# Fitting a helical minibinder to ribosomal protein S16

How does a small helical protein take hold of a surface where oily side chains lie right beside positive charges? It has to cover the first without stranding the second away from water. That is the problem posed by this site on eukaryotic 40S ribosomal protein S16.

Here is the target: MSAVQTFGKKKTATAVAHVTPGRGLIRLNGAPISLVEPALLRYKVYEPVLVVGSDKFANIDIRLRVKGGGHVSQLYALRQAIAKGVVAFYAKNEDAASALELKKTLIAYDRTLLVADPRRAEPKKFGGRGARARRQKSYR

And here is our starting binder: DELEERIRRAVAGSPENRARFEELMRLAEEIKRVESEEEFYRIRERSNELVALLMLADDELFDLGLAMYERMQAEYERIAEEHQ

Structure prediction before any mutation:
Amino acid sequence: MSAVQTFGKKKTATAVAHVTPGRGLIRLNGAPISLVEPALLRYKVYEPVLVVGSDKFANIDIRLRVKGGGHVSQLYALRQAIAKGVVAFYAKNEDAASALELKKTLIAYDRTLLVADPRRAEPKKFGGRGARARRQKSYR
Amino acid sequence: DELEERIRRAVAGSPENRARFEELMRLAEEIKRVESEEEFYRIRERSNELVALLMLADDELFDLGLAMYERMQAEYERIAEEHQ
């Protein structure tokens, strides 16, 4: 099974998540997440786990780091990184139907778990559909 | 360039992170010459993983890695536009 990485962002806060096969460990900034204070921050980070069920996380490890922004912004960035991470992990390593079900569950609870900062843009596609049909470089 | 030098210094004490950064720099050169869609997405995916692992290491590499990530995304957009 392959690792995935995802990013969460809120205002100036950025979180990175690296999701790997494992045994259900979640670490934040190098420490186990159970050591995070205050308790409200801990619960908010756990929301994706509680929403989709802890059994979906039993076989993965998640490494997290967050910087920037304020307390609340970091919380939202972390939530987003975790939620995106579990969906991406199942899409890559299980199947599209499992990933879609997780995504629907998370959106039904709180769509901000998966909605990226509107200021982020998806990278443009290389070459477009069928390289021959539209193939073009910046030529002059 | 200054960002690359700062990262090089920041990873100097970690052979693992140094290897990650060296691979990232090789991929940054390789993607400039890419001609296939498959190779472009392969390089992008691996490069994004490497920078994420650097960002996870400590607070200094987090800031430096984020700056590198943003530079990389801009470069990917430019390359993708050149092949549209």

The binder's third and fourth helices lie against the target's strands, around Phe7, Val16, Arg65 and Lys67, and also meet a target loop carrying Phe126. Every structure here, and every verdict on binding, comes from computation rather than measurement. Each trial changes binder residues in the working design, meaning the best one so far.

## Trial 1: Glutamate in place of both Leu53 and Leu66

The thing to know about these glutamates is that they are predicted to weaken the interaction greatly. Leu53 rests against target His18 and Leu66 against target Thr14, while the variant has no reliable placement. Partly burying two charges may be too costly. We keep the starting design.

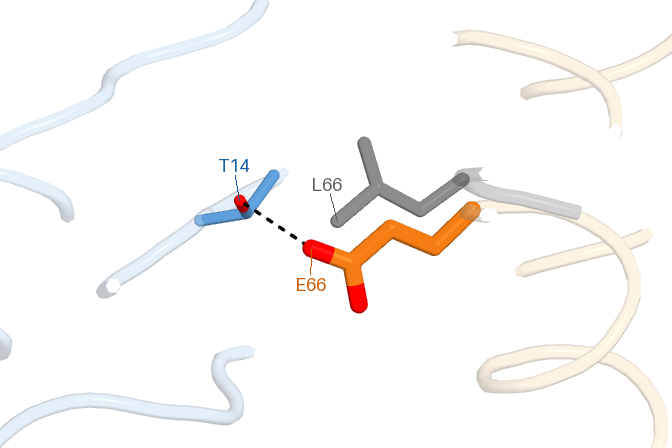
Glutamate (orange) in place of Leu66 (gray), with target Thr14 (blue). Here and below, any dashes link polar atoms that lie close in one sampled model; a bond that most other predictions lack is treated as absent in the text.

## Trial 2: Serine in place of Asn48, proline in place of Phe62

It seems that this pair, in the working design, is highly unfavorable to predicted binding. Asn48 only grazes target Gln5, but Phe62 nestles among target Thr14, Val16, Arg65, Val66 and Lys67. No convincing complex emerges, plausibly because proline removes that ring and strains the fourth helix. We drop both changes.

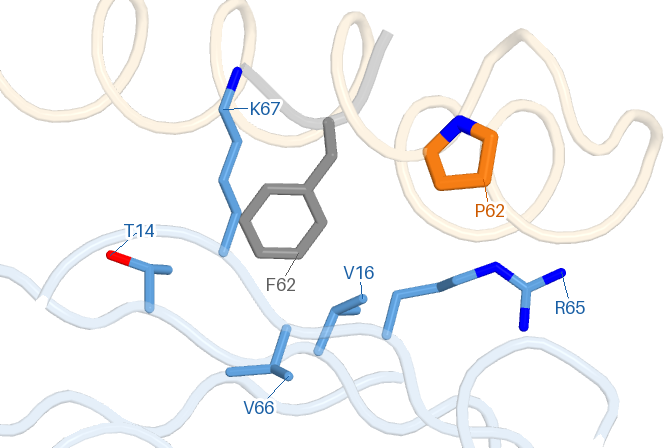
Proline in place of Phe62, with target Thr14, Val16 and Arg65 through Lys67.

## Trial 3: Glutamine in place of Leu56, phenylalanine in place of Leu66

This variant's modelled engagement fades sharply, and we discard it. Leu56 lies against target Val16, His18, Arg63 and Leu64, with a backbone hydrogen bond to Arg65, while binder Leu66 covers target Thr14. The new contacts are uncertain. A polar amide may suit leucine's niche poorly, though the added ring could also interfere.

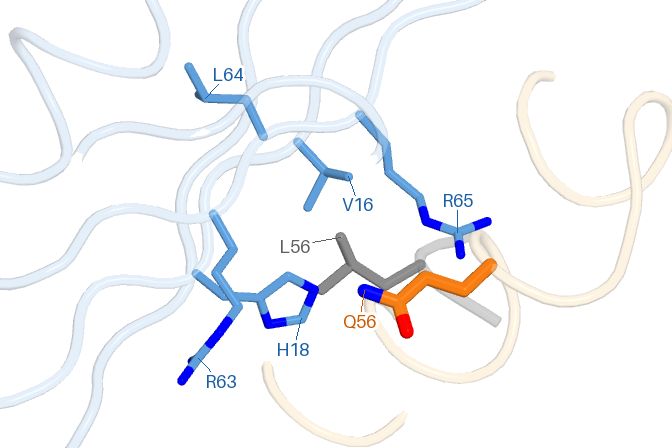
Glutamine in place of Leu56, with target Val16, His18 and Arg63 through Arg65.

## Trial 4: Aspartate in place of Glu45, histidine in place of Tyr69

Together, these changes are predicted to favor complex formation strongly. Glu45 forms a salt bridge with target Lys92, whereas the shorter aspartate merely brushes target Gln5. Histidine leans on target Phe7 just as tyrosine does, and binder Arg44 loses contact with target Pro123. The contacts do not explain the gain. Both changes enter the working design.

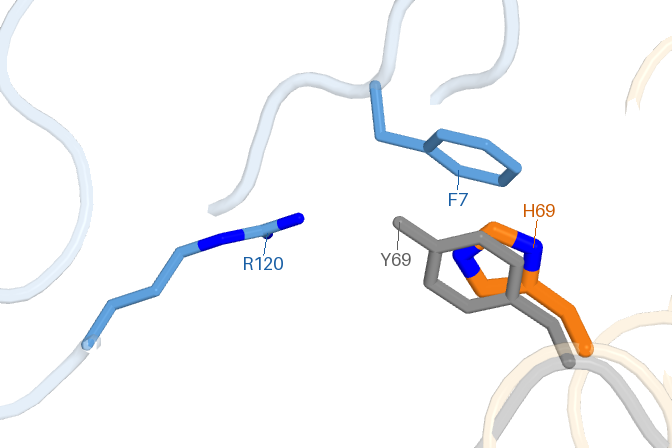
Histidine in place of Tyr69, with target Phe7 and Arg120.

## Trial 5: Serine in place of Asp63, methionine in place of His83

For this pair, the direction of predicted binding is steeply downward. Asp63 makes a salt bridge with target Lys67, and His83 sits against target Phe126. The variant cannot be placed reliably, perhaps for want of the charge pair, the ring, or both. Neither change stays.

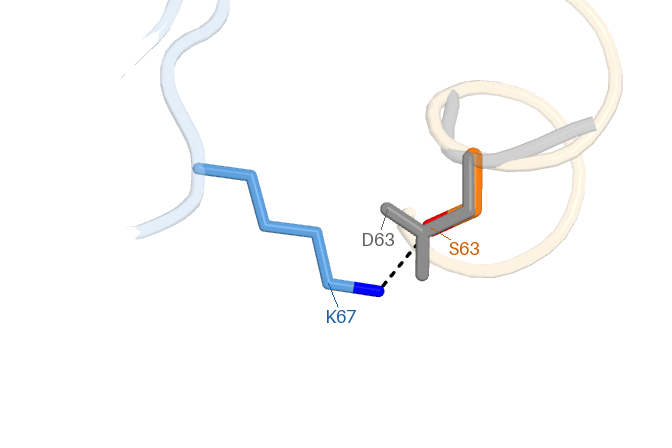
Serine in place of Asp63, with target Lys67.

## Trial 6: Methionine in place of Leu56, serine in place of Asp63

What matters about this combination is that it greatly weakens the computed interaction. It gives up the branched leucine beside target Val16 and His18 and the charge facing target Lys67, leaving no dependable arrangement. Serine has now appeared in two setbacks, though never alone. The working design stands.

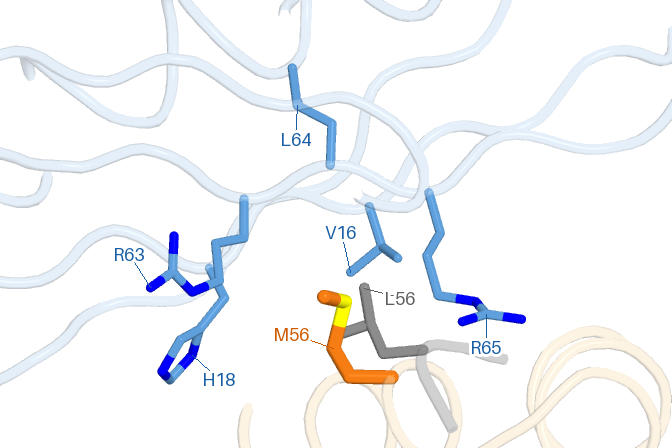
Methionine in place of Leu56, with target Val16, His18 and Arg63 through Arg65.

## Trial 7: Alanine in place of Asp45, tyrosine in place of Phe62

These changes appear very unfavorable to modelled binding, so we leave them behind. Asp45 hardly reaches target Gln5, whereas Phe62 is closely surrounded by the target's strands. There may be no room for tyrosine's hydroxyl, but without a trustworthy complex that remains an inference.

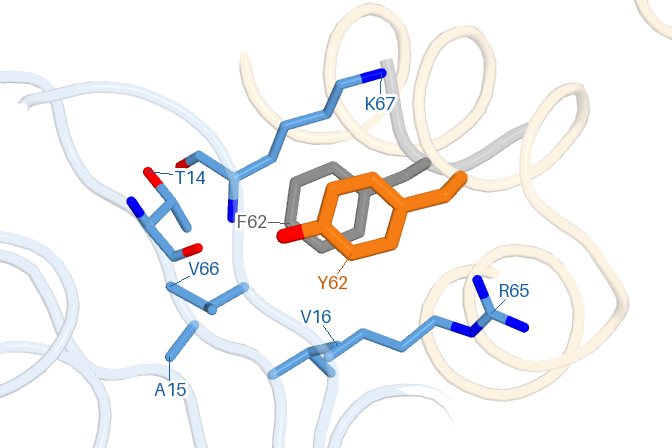
Tyrosine in place of Phe62, with target Thr14 through Val16 and Arg65 through Lys67.

## Trial 8: Aspartate in place of Ser14, alanine in place of Val34

This variant's predicted engagement fades, though less drastically. Both positions lie in binder loops, and position 14 makes no lasting target contact with either side chain. Val34 skims target Phe126, and alanine loses that touch, which may contribute. We keep neither change.

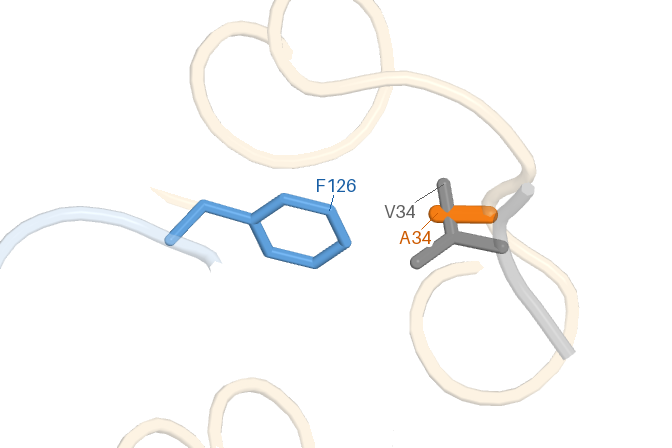
Alanine in place of Val34, with target Phe126.

## Trial 9: Phenylalanine in place of both Tyr41 and Leu66

The two phenylalanines are expected to disfavor complex formation strongly. Position 41 still only brushes the target loop. Phe66 keeps leucine's contact with target Thr14 and adds target Phe7, while binder Gln84 gains target Gly127. Those added contacts leave the decline unexplained, and the working design stays as it is.

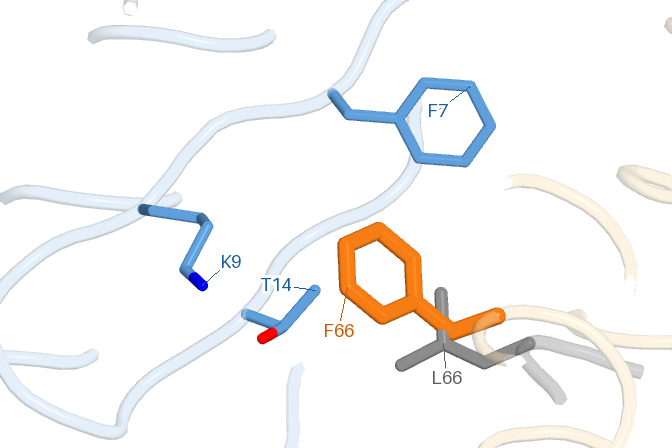
Phenylalanine in place of Leu66, with target Phe7, Lys9 and Thr14.

## Trial 10: Alanine in place of Leu56, leucine in place of Asp63

In short, computed binding heads far downward with this pair, and we set it aside. No credible complex forms in the model. Alanine probably leaves a gap over target Val16 and His18, and leucine cannot replace aspartate's salt bridge to target Lys67.

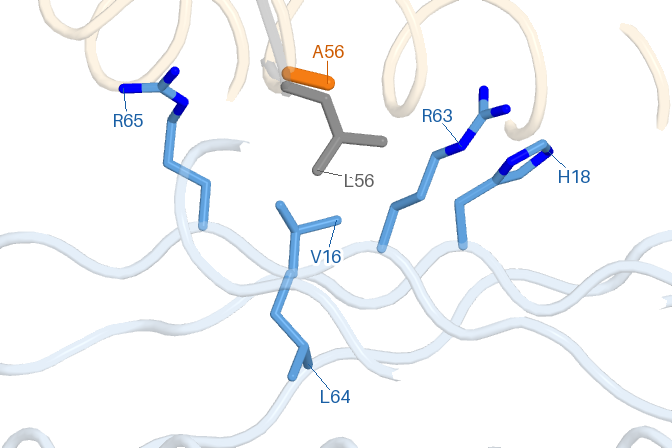
Alanine in place of Leu56, overlaid on the earlier design's pose, with target Val16, His18 and Arg63 through Arg65.

## Trial 11: Phenylalanine in place of Asp59, serine in place of His69

The point about these changes is that they weaken the predicted interaction severely. Phe59 lies against target Arg65 and Lys67, with a backbone hydrogen bond to the latter, but aspartate's salt bridge to Arg65 is gone. Serine scarcely reaches histidine's partner, target Phe7, and binder Arg20 approaches the likewise positive target Arg63. Any of these could hurt. We drop the pair.

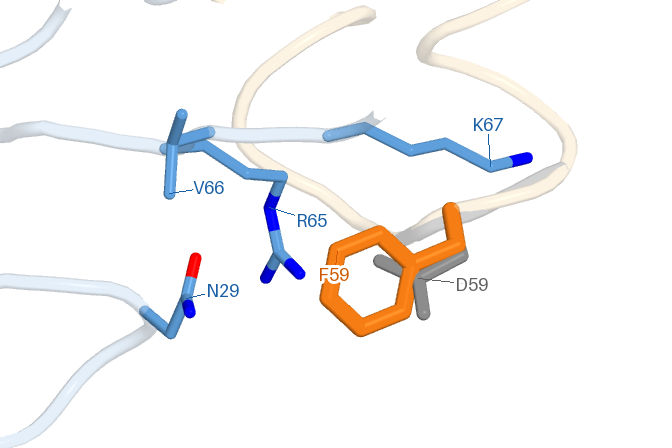
Phenylalanine in place of Asp59, with target Asn29 and Arg65 through Lys67.

## Trial 12: Aspartate in place of Tyr41, valine in place of Ala52

It seems that this pair is favorable to predicted binding. Alanine touches only target Gln5, while valine also reaches target Phe7 and Val16, plausibly filling a hydrophobic gap. Aspartate gives up tyrosine's faint contact with the target loop, and binder Arg20 again nears target Arg63. We cannot divide the credit, and both changes join the working design.

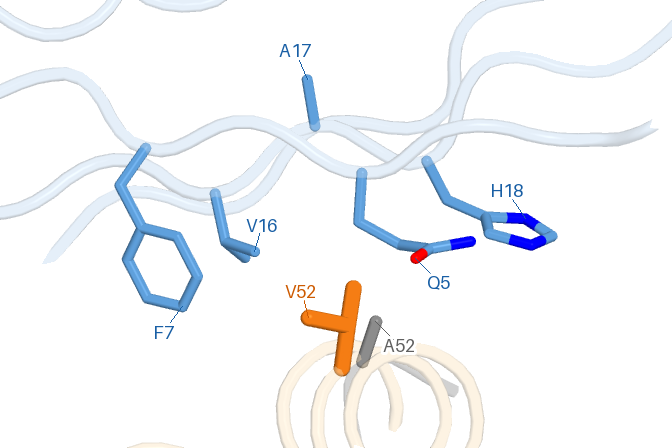
Valine in place of Ala52, with target Gln5, Phe7 and Val16 through His18.

## Trial 13: Tyrosine in place of Leu56, arginine in place of Gln84

This variant's computed engagement falls away steeply, and we pass it over. Leu56 fits against the target's strands, and Gln84 meets target Gly127 and Gly128. Where their replacements would sit is unclear, but tyrosine may be too bulky for leucine's niche.

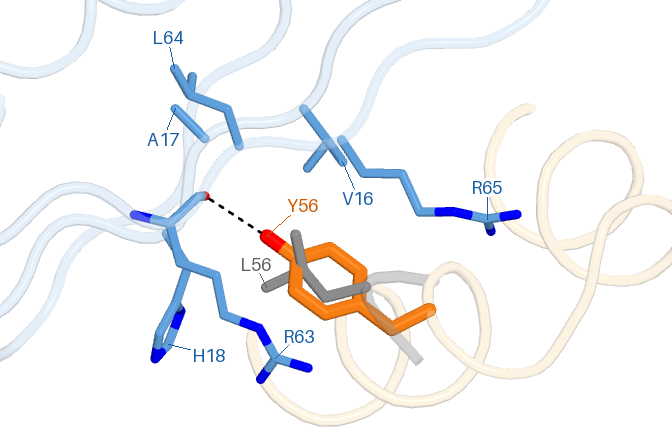
Tyrosine in place of Leu56, with target Val16 through His18 and Arg63 through Arg65.

## Trial 14: Lysine in place of Glu35, glutamate in place of Val52

These changes strongly disfavor complex formation in the model. Glu35 only grazes target Phe126, whereas Val52 covers target Gln5, Phe7 and Val16. The variant finds no settled position, possibly because a carboxylate now faces that largely oily patch. Neither change is carried forward.

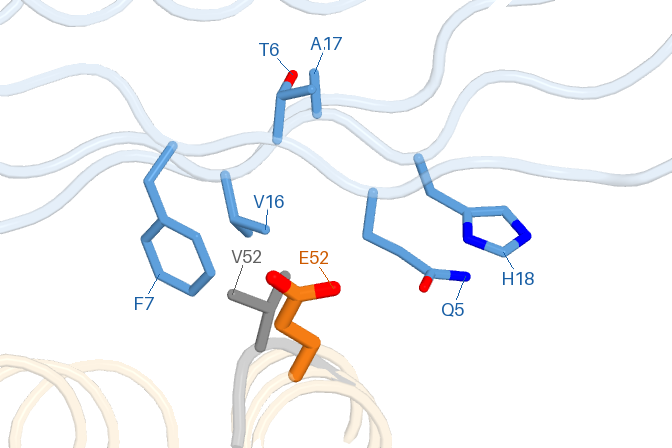
Glutamate in place of Val52, with target Gln5 through Phe7 and Val16 through His18.

## Trial 15: Asparagine in place of Phe62, glutamine in place of Glu77

The direction for predicted binding here is sharply downward. Phe62 spans the target's strands from Thr14 across to Lys67, and Glu77 touches target Lys124. We have no reliable new contacts, but a small amide probably cannot cover the ring's area, and neutralizing glutamate may cost some attraction. We keep the working design.

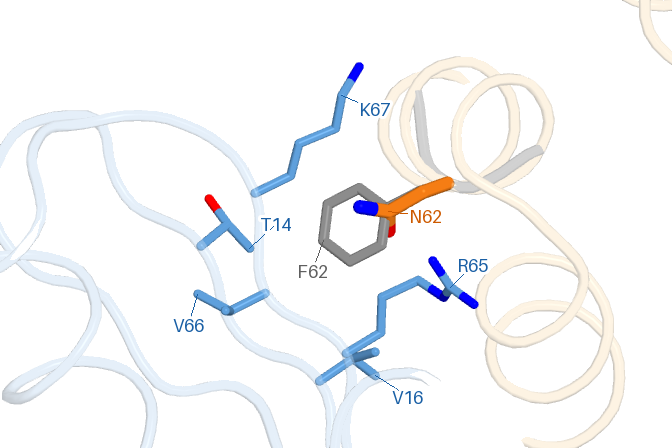
Asparagine in place of Phe62, overlaid on the earlier design's pose, with target Thr14, Val16 and Arg65 through Lys67.

## Trial 16: Leucine in place of Asp45, aspartate in place of Met55

The thing to know about this pair is that it greatly weakens the modelled interaction. Asp45 just skims target Gln5, but Met55 lies across target Phe7 and Val16. No clear placement emerges, perhaps because aspartate would shed water there without gaining a partner. We discard both changes.

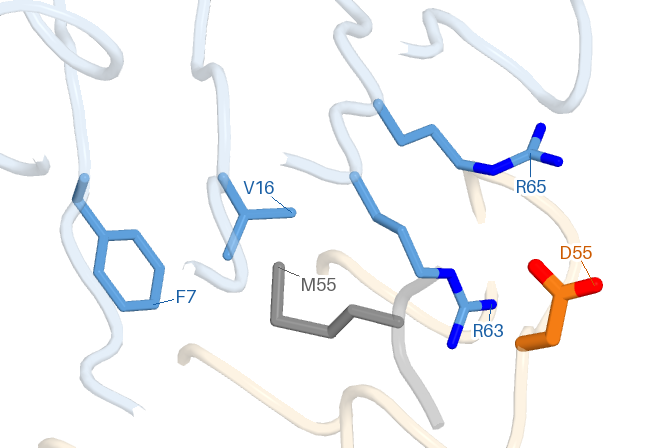
Aspartate in place of Met55, overlaid on the earlier design's pose, with target Phe7, Val16, Arg63 and Arg65.

## The design with Asp41, Asp45, Val52 and His69

Our best design overall combines the changes from trials 4 and 12, and it is predicted to bind far better than the start.

Here is its sequence: DELEERIRRAVAGSPENRARFEELMRLAEEIKRVESEEEFDRIRDRSNELVVLLMLADDELFDLGLAMHERMQAEYERIAEEHQ

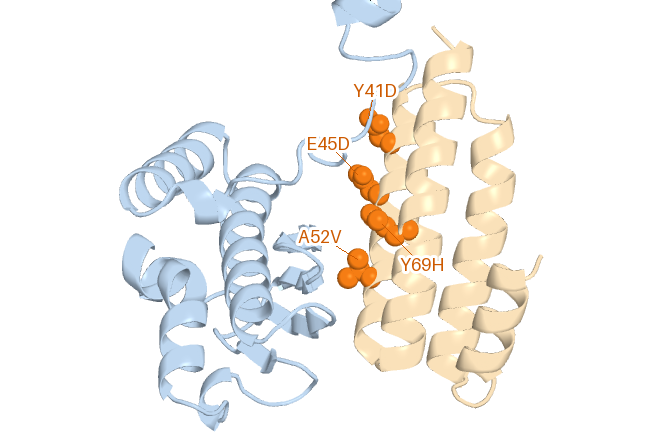
The whole final complex, with the target pale blue, the binder pale orange and the changed side chains as orange spheres.

So what does this target want? Bearing in mind that the changes come in pairs, the predictions favor a closely fitted hydrophobic center on the binder: valine at 52 and methionine at 55 over target Phe7 and Val16, with leucine at 56 and phenylalanine at 62 across the strands. Binder Leu53, Leu66 and His69 flank that center.

At the rim, they favor aspartates at binder positions 59 and 63, paired with target Arg65 and Lys67. Farther along, binder Val34, Phe40 and His83 gather around target Phe126, and binder Glu81 pairs with target Lys124.

The predictions argue against putting charges or polar amides in the center, proline in the fourth helix, or neutral residues in place of those two aspartates. They also discourage reshaping the side chains at binder positions 56, 62 and 66, even when the replacement looks conservative.